The starting design is a nanobody that lies across a largely helical face of its target, a Zn-dependent hydroxyacylglutathione hydrolase from Paenibacillus. All structures and binding effects described here are computed, not measured.

Starting nanobody: EVQLVESGGGLVQTGGSLRLSCTASGSTSGIIVTGWYRQVPGTQYELVAGIHSNGTPFYEDSVKGRFTISRDNAKNTLYLQMNSLKPEDTGMYYCAGYFRGRTRFSWGQGTQVTVSS

Target: MTAREMHAQEVAMKAIDREELFILDVRNPSDFEEWKIEGRNFQLLNIPYFDLIDGVEEILDQIPSELEVLVVCAKEGSSIMVADMLAEQGRSVAYLKGGMKAGANILYR

Predicted structure:
């Protein structure tokens, strides 16, 4: 069970098409409050990855089983680790290629 | 529980190389995802390189082309070959992994890498 790679262009199209998506943003709360990925039918949850570095079991009840979960970080590395842990726990999971930093030109509005 | 032990750190000149090793011990049915993190004191941990559950390696942009991650499953050992080292690579390097049948990440105690000018 391996998380798939999602590119910023796909996220933007999902927002335009009003698709459902659950975004787990693992950046620090200050970065999340400054700006975040948004979409009409997107659900967002911010949990700093330092709170998840020991595992994701404690937060699984906050992660839906019926929606694709997109894990995002400033870059992509820690989001890959968290996404693979969630995929092992049975979630349909992707990580954002290049993270929020690489996607800002497309997603920041 | 799974225990991770790092080795191979040290002091090296700019442009030099080091090879870090991380050996897992304890009861495990397999590796889900593993990686190397580093920390300069006063900063957040930075993921340097990892191996996906499907075996595909991934790297932070700052180390691509210089560092190579690999895994020897028979020895339960993760390696990080670090070439063309720079002073900004200085930090404490930690091995971390998520193993099948466990609910928590396992962390090593770290090995110091110091790159002098």
């Amino acid at each position: 069970m391996t998380a798939r790679e999602m590119h910023a262009q796909e996220v933007a199209m999902k927002a335009i098409d009003r698709e459902e998506l659950f975004i787990l943003d693992v950046r620090n709360p200050s970065d999340f409050e400054e700006w975040k990925i948004e979409g009409r039918n997107f659900q967002l949850l911010n949990i700093p990855y330092f709170d998840l570095i020991d595992g994701v079991e404690e937060i699984l009840d906050q992660i839906p089983s019926e929606l694709e979960v997109l894990v995002v970080c400033a870059k992509e590395g820690s989001s890959i680790m968290v996404a693979d842990m969630l995929a092992e726990q049975g979630r349909s999971v992707a990580y954002l290629k290049g993270g929020m930093k690489a996607g800002a030109n497309i997603l920041y509005r | 529980e799974v225990q991770l032990v790092e080795s191979g750190g040290g002091l090296v000149q700019t442009g030099g190389s080091l090879r870090l090793s991380c050996t897992a011990s304890g009861s495990t049915s397999g590796i889900i995802v593993t990686g190397w993190y580093r920390q300069v004191p006063g900063t957040q941990y930075e993921l340097v390189a990892g191996i996906h559950s499907n075996g595909t390696p991934f790297y932070e942009d700052s180390v691509k082309g210089r560092f190579t991650i690999s895994r020897d499953n028979a020895k339960n050992t993760l390696y990080l070959q670090m070439n063309s080292l720079k002073p900004e690579d200085t930090g404490m390097y930690y091995c971390a992994g998520y193993f099948r049948g466990r609910t928590r990440f396992s962390w090593g105690q770290g090995t110091q890498v110091t790159v002098s000018s």

Numbering is sequential along each chain, not by an antibody scheme. All three binder CDRs and several framework residues gather around the target helix bearing Ile80, Met81, Asp84, Met85 and Glu88. CDR2 also reaches the target's N-terminus, while CDR3 runs along the target loop containing Ile53, Asp54 and Glu57. All replacements are in the binder, and each variant is built on the running best, initially this design.

Gly35Arg/Ser53Asp replaces a CDR1 glycine that grazes target Met81 and a CDR2 serine that hydrogen-bonds to target Met1, Thr2 and Asp84. The variant gives a large loss in predicted affinity. No reliable binding mode emerges. Arginine may not fit the glycine's space, and aspartate may repel target Asp84.

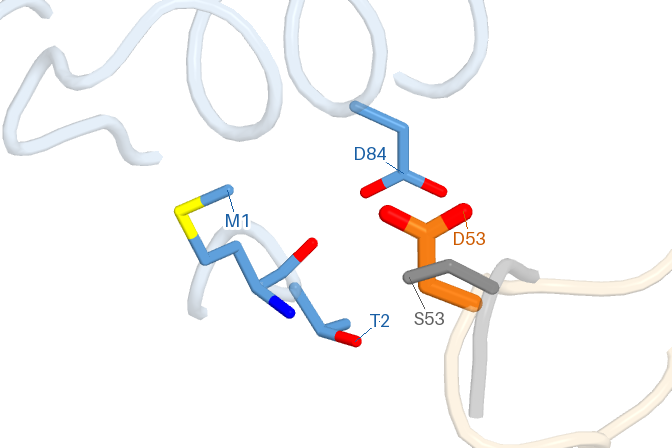
Ser53Asp overlaid on the earlier pose near target Met1, Thr2 and Asp84, with old side chains gray, new ones orange and target residues blue. Here and below, any dashes link polar atoms that lie close in one sampled model; some don't hold up in repeat predictions, and the text doesn't count them.

Ile32Met/Thr103Ile alters a CDR1 contact with target Glu88 and a CDR3 contact with target Glu57. Here the pair sharply lowers predicted binding. The complex cannot be modelled with confidence, though losing the threonine hydroxyl beside an acidic residue is one possible cost.

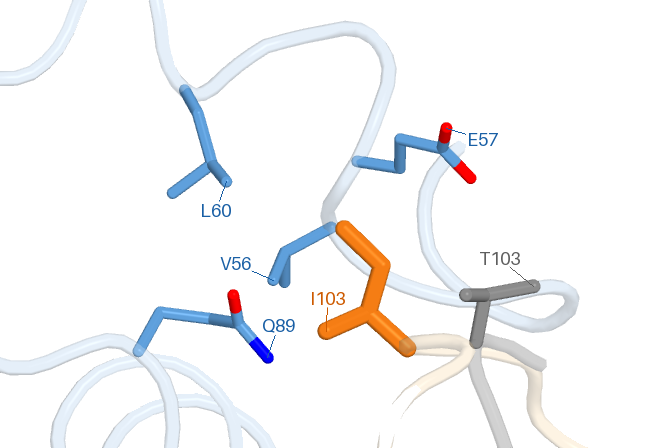
Thr103Ile with target Val56, Glu57, Leu60 and Gln89.

In His52Phe/Ser53Lys, the outgoing histidine rests against target Thr2, Ile80 and Tyr95, and both outgoing residues hydrogen-bond to target Asp84. For this binder, predicted association is strongly disfavored relative to the running best. Its placement is uncertain. Phenylalanine cannot donate the histidine's hydrogen bond, and lysine may crowd the target's N-terminus.

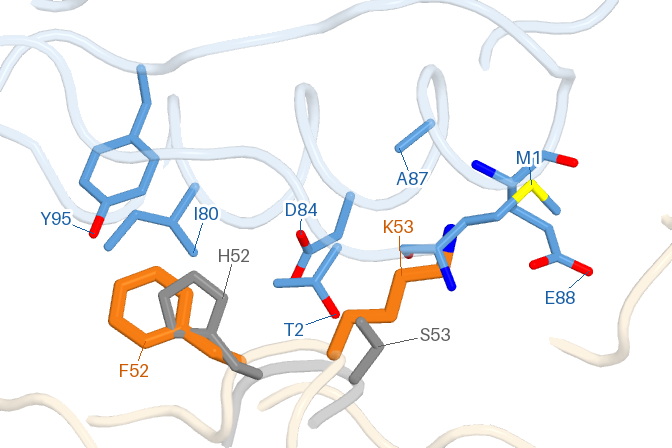
His52Phe/Ser53Lys overlaid on the earlier pose near target Met1, Thr2, Ile80 and Asp84.

Ile32Val/His52Gln shortens the side chain against target Glu88 and exchanges the histidine bonded to target Asp84. In terms of predicted binding, the pair makes the binder far superior, and it becomes the running best. Val32 touches target Asp84 as well as Glu88. Gln52 lies against target Ile80 and Asp84 and keeps the hydrogen bond, while binder Ser53 loses its bond to target Thr2. A flexible amide may meet the carboxylate more comfortably than a ring, although the two replacements cannot be credited separately.

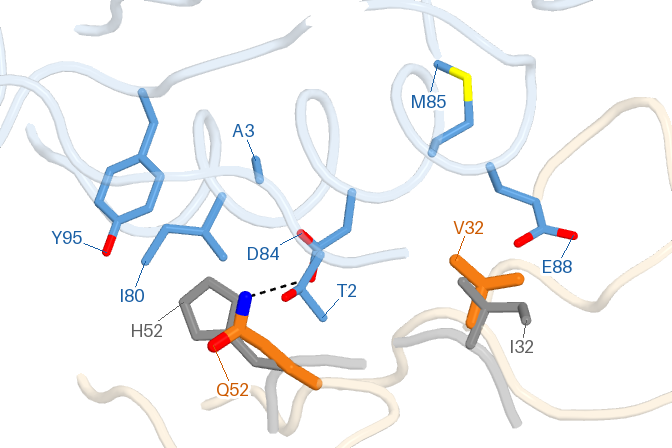
Ile32Val/His52Gln with target Ile80, Asp84 and Glu88.

Val33Asp/Phe105Ile changes a valine resting on target Met81 and Asp84 and a phenylalanine nestled among target Ile53, Val56, Met81 and Met85. A large predicted affinity loss follows. With no dependable pose, the cause is open, but aspartate would put negative charge against a methionine and another aspartate.

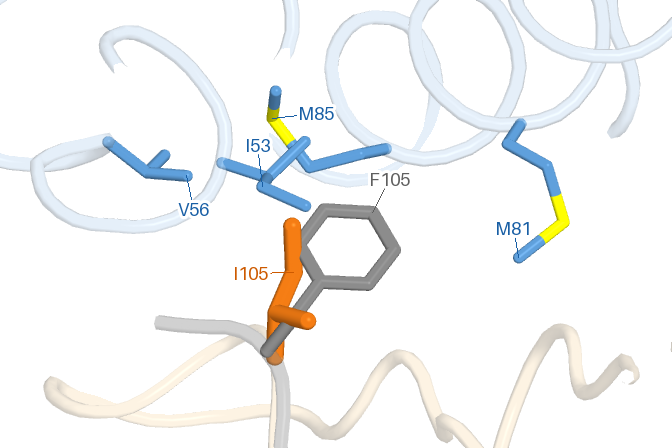
Phe105Ile overlaid on the earlier pose near target Ile53, Val56, Met81 and Met85.

Tyr98Glu/Phe105Leu replaces the same phenylalanine and a CDR3 tyrosine that covers target Met85 and Glu88 and hydrogen-bonds to target Gln89. Here the edits greatly weaken modelled binding. The binder finds no convincing position, plausibly because glutamate removes the ring from target Met85 and faces a like charge at Glu88.

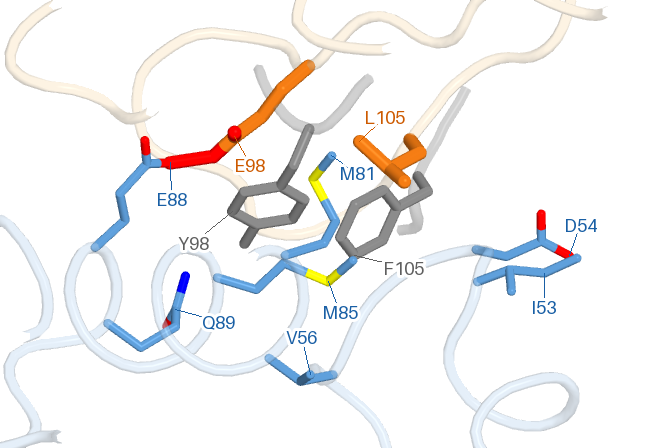
Tyr98Glu/Phe105Leu with target Ile53, Met85, Glu88 and Gln89.

Ser53Tyr/Phe58Met alters a serine that only brushes target Thr2 in this model and a CDR2 ring lying over target Gly77, Ile80 and Met81. Predicted association is heavily disfavored relative to the running best. The pose is unresolved. A flat ring may suit the surface over the target's glycine better than a flexible chain, and tyrosine may be too bulky for the serine's site.

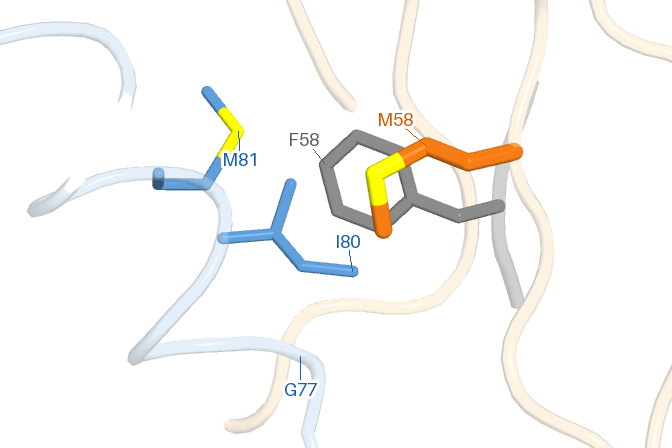
Phe58Met with target Gly77, Ile80 and Met81.

Thr28Ile/Gly30Asp/Val33Ile/Phe105Leu changes two CDR1 residues without steady target contacts, the valine on target Met81 and Asp84, and the phenylalanine among the target's hydrophobic side chains. For target binding, the prediction makes this binder superior to the running best, and all four replacements are carried forward. Ile28 and Asp30 still make no lasting contact, whereas Ile33 extends to target Met85. Leu105 gives up the ring's contacts and lies against target Asp54, its backbone hydrogen bond moving there from target Ile53. Binder Tyr37 shifts from target Tyr49 to Ile53, and binder Glu46 takes over from Glu60 in pairing with target Lys75. Fuller coverage of the helix may contribute. Leu105 is evidently tolerated, which casts suspicion on Tyr98Glu in the earlier pair.

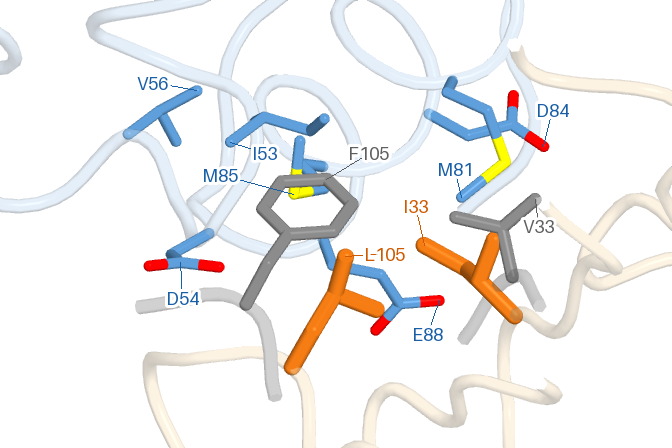
Val33Ile/Phe105Leu with target Ile53, Asp54, Met81, Asp84 and Met85.

Ile33Leu/Ser53Tyr/Tyr98Met/Thr103His replaces both the isoleucine and the tyrosine on target Met85, the serine again bonded to the target's N-terminus, and a threonine hydrogen-bonded to target Glu57. The variant brings a steep drop in predicted affinity. No trustworthy complex is obtained, and with several polar contacts disturbed at once, no single cause stands out.

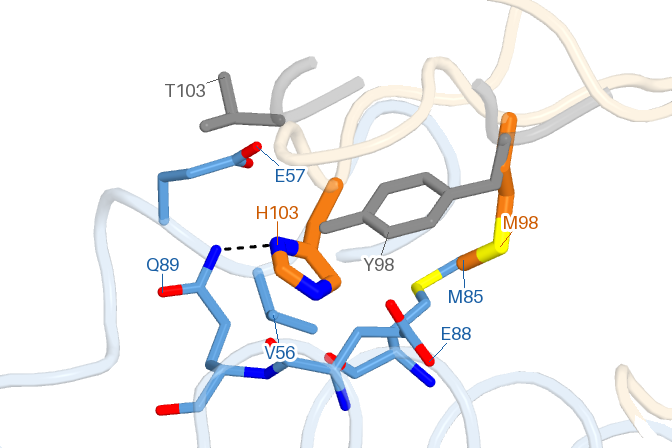
Tyr98Met/Thr103His with target Glu57, Met85, Glu88 and Gln89.

Thr34Ser/Leu105Val trims a threonine at the edge of target Met81 and the leucine against target Asp54. Here the pair raises predicted binding and gives the new running best. Ser34 remains marginal, and Val105 keeps both the contact and the backbone hydrogen bond with target Asp54. Binder Ile33 trades target Met85 for Ile80, binder Tyr37 regains target Tyr49, and binder Glu46 loses its salt bridge. The replaced positions keep their partners, so the contacts do not readily explain the gain, though smaller side chains may let their neighbors settle.

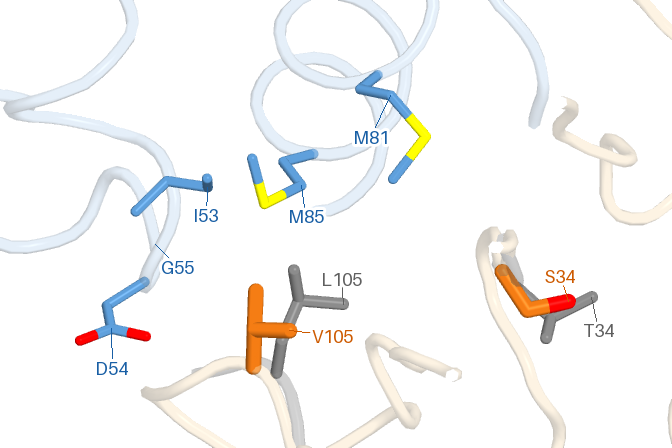
Thr34Ser/Leu105Val with target Ile53, Asp54 and Met81.

Ile33Glu/Arg104Tyr exchanges the isoleucine on target Ile80, Met81 and Asp84 and an arginine salt-bridged to target Asp54. For the binder carrying both, computed association is strongly disfavored relative to the running best. No clear pose forms. The pair adds an acid and removes a base, probably a poor match for this acidic surface.

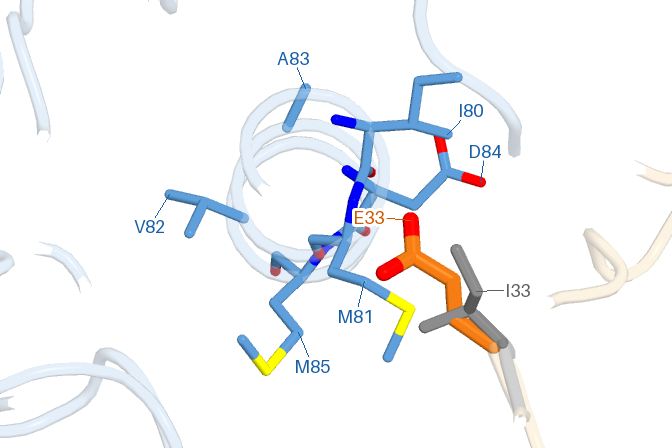
Ile33Glu overlaid on the earlier pose near target Ile80, Met81, Asp84 and Met85.

Val32Tyr/Ile33Glu combines the same isoleucine replacement with enlargement of the valine against target Glu88. In predicted binding, this leaves the binder far inferior to the running best. The arrangement is again uncertain. Every variant with an acid at binder position 33 fares badly, consistent with repulsion from target Asp84, although tyrosine's bulk could also matter.

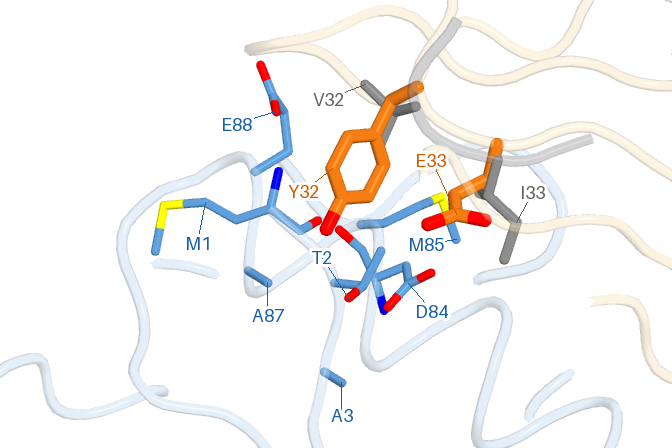
Val32Tyr/Ile33Glu overlaid on the earlier pose near target Asp84, Met85 and Glu88.

Ser53Ala/Tyr98Asp/Arg100Val/Thr103Glu replaces the serine, now only grazing target Thr2, the tyrosine over target Met85, an arginine salt-bridged to target Glu88, and the threonine bonded to target Glu57. The result is a large predicted affinity loss. The model settles on no binding mode, likely because CDR3 loses a salt bridge and gains acids opposite target glutamates.

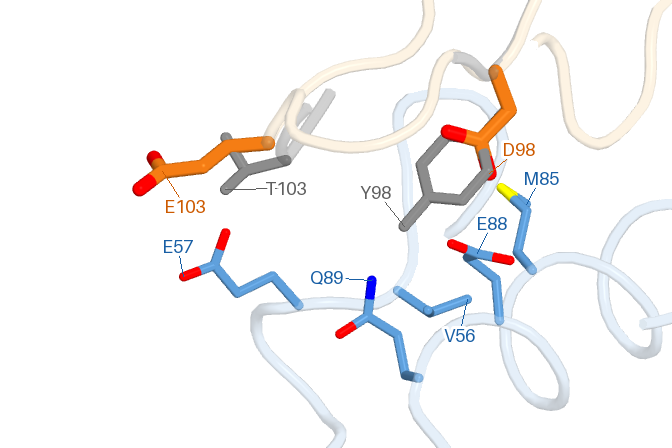
Tyr98Asp/Thr103Glu overlaid on the earlier pose near target Glu57, Met85, Glu88 and Gln89.

Val32Asn/Gln52Arg alters the valine against target Glu88 and the glutamine bonded to target Asp84. Here predicted binding holds about steady, and the running best is retained. Asn32 hydrogen-bonds to target Glu88 and the Met1 backbone. Arg52 forms a salt bridge with target Asp84, bonds to the target's Ala3 backbone, and lies along its Thr2 and Ile80. The cost of stripping water from these polar groups may offset their new bonds.

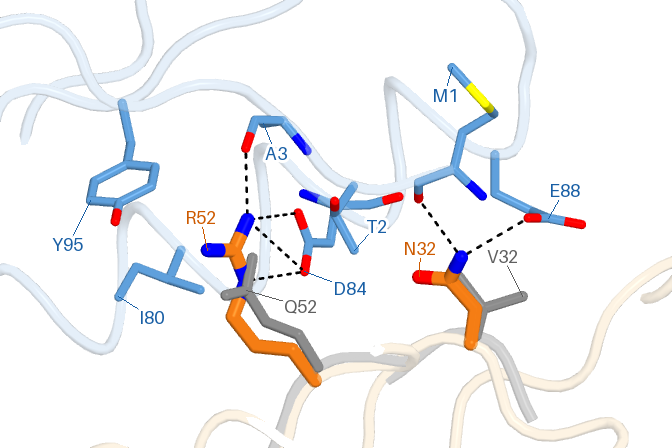
Val32Asn/Gln52Arg with target Met1, Ala3, Asp84 and Glu88.

Ile33Tyr/Tyr98Trp enlarges two residues on the central target helix, one over Ile80, Met81 and Asp84, the other over Met85 and Glu88. Predicted association is strongly disfavored relative to the running best. The binder cannot be placed reliably. Larger rings may hold it off the helix, and tryptophan lacks the hydroxyl available to target Gln89.

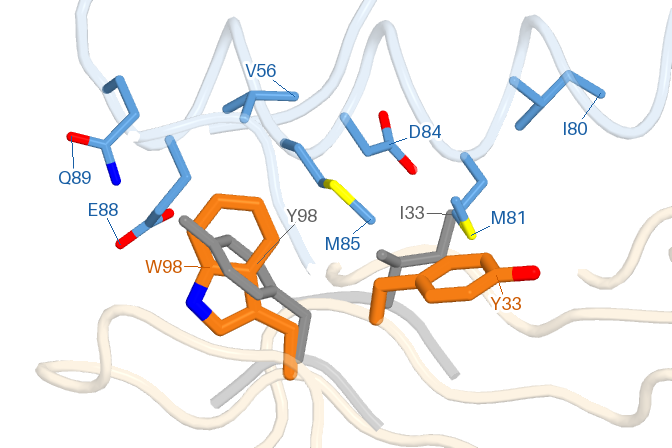
Ile33Tyr/Tyr98Trp with target Ile80, Met81, Met85, Glu88 and Gln89.

Val32Leu/Ile33Val/Arg102Glu/Thr103Leu changes the CDR1 pair on the target helix, an arginine at the fringe of target Gln89, and the threonine bonded to target Glu57. In terms of modelled binding, the binder is far inferior to the running best. No credible pose results. Valine served at position 33 in earlier designs, so the longer Leu32, the charge reversal or the lost hydroxyl seem likelier causes.

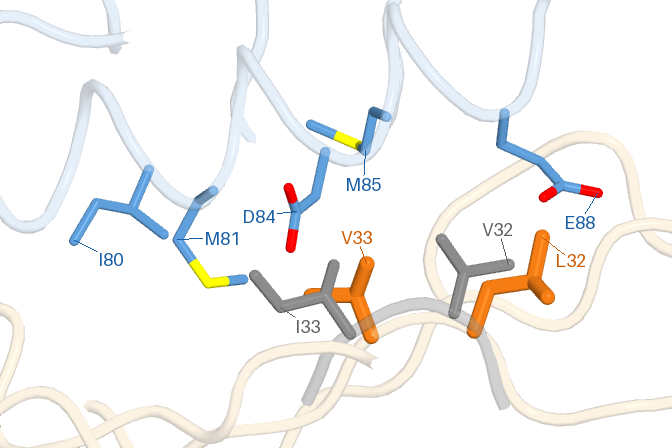
Val32Leu/Ile33Val overlaid on the earlier pose near target Ile80, Met81, Asp84 and Glu88.

The best design overall is the one produced by Thr34Ser/Leu105Val. It differs from the start by Thr28Ile/Gly30Asp/Ile32Val/Val33Ile/Thr34Ser/His52Gln/Phe105Val, has a confidently modelled interface, and is predicted to bind far better.

Final nanobody: EVQLVESGGGLVQTGGSLRLSCTASGSISDIVISGWYRQVPGTQYELVAGIQSNGTPFYEDSVKGRFTISRDNAKNTLYLQMNSLKPEDTGMYYCAGYFRGRTRVSWGQGTQVTVSS

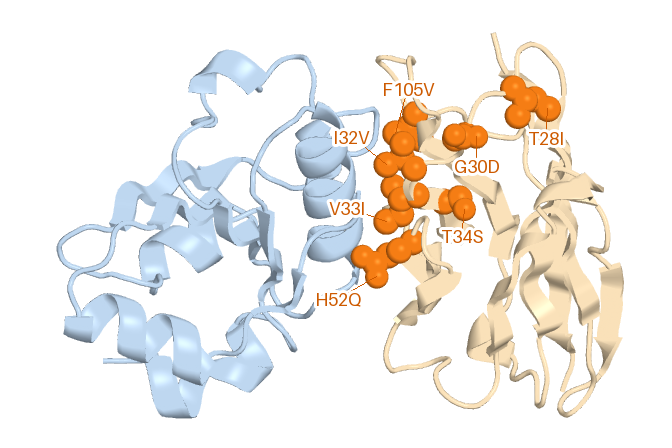
The final complex, with the target pale blue, the binder pale orange and side chains that differ from the start as orange spheres.

The predictions favor a binder that covers the target's Ile80, Met81 and Met85 with well-fitted nonpolar groups and offers hydrogen-bond donors or positive charge to the surrounding acids. On the binder, this means a compact residue at 32, isoleucine or valine at 33, phenylalanine at 58 and tyrosine at 98. Position 52 suits a donor to target Asp84, either glutamine or, alongside Asn32, arginine. Position 105 needs no ring, and valine suffices while its backbone bonds to target Asp54. Binder Arg100, Thr103 and Arg104 meet target Glu88, Glu57 and Asp54, respectively. The unaltered framework also contributes, with binder Tyr37, Leu47 and Trp107 on hydrophobic target patches and binder Glu60 and Asp61 paired with target Lys75.

The predictions disfavor acids at binder positions 33 and 98, bulky side chains at 32 and 33, and removal of the CDR3 arginines. Every variant replacing binder Ser53, Tyr98 or Thr103 fares much worse, so these are best kept. Because no replacement is tested alone, each preference remains an inference from combinations.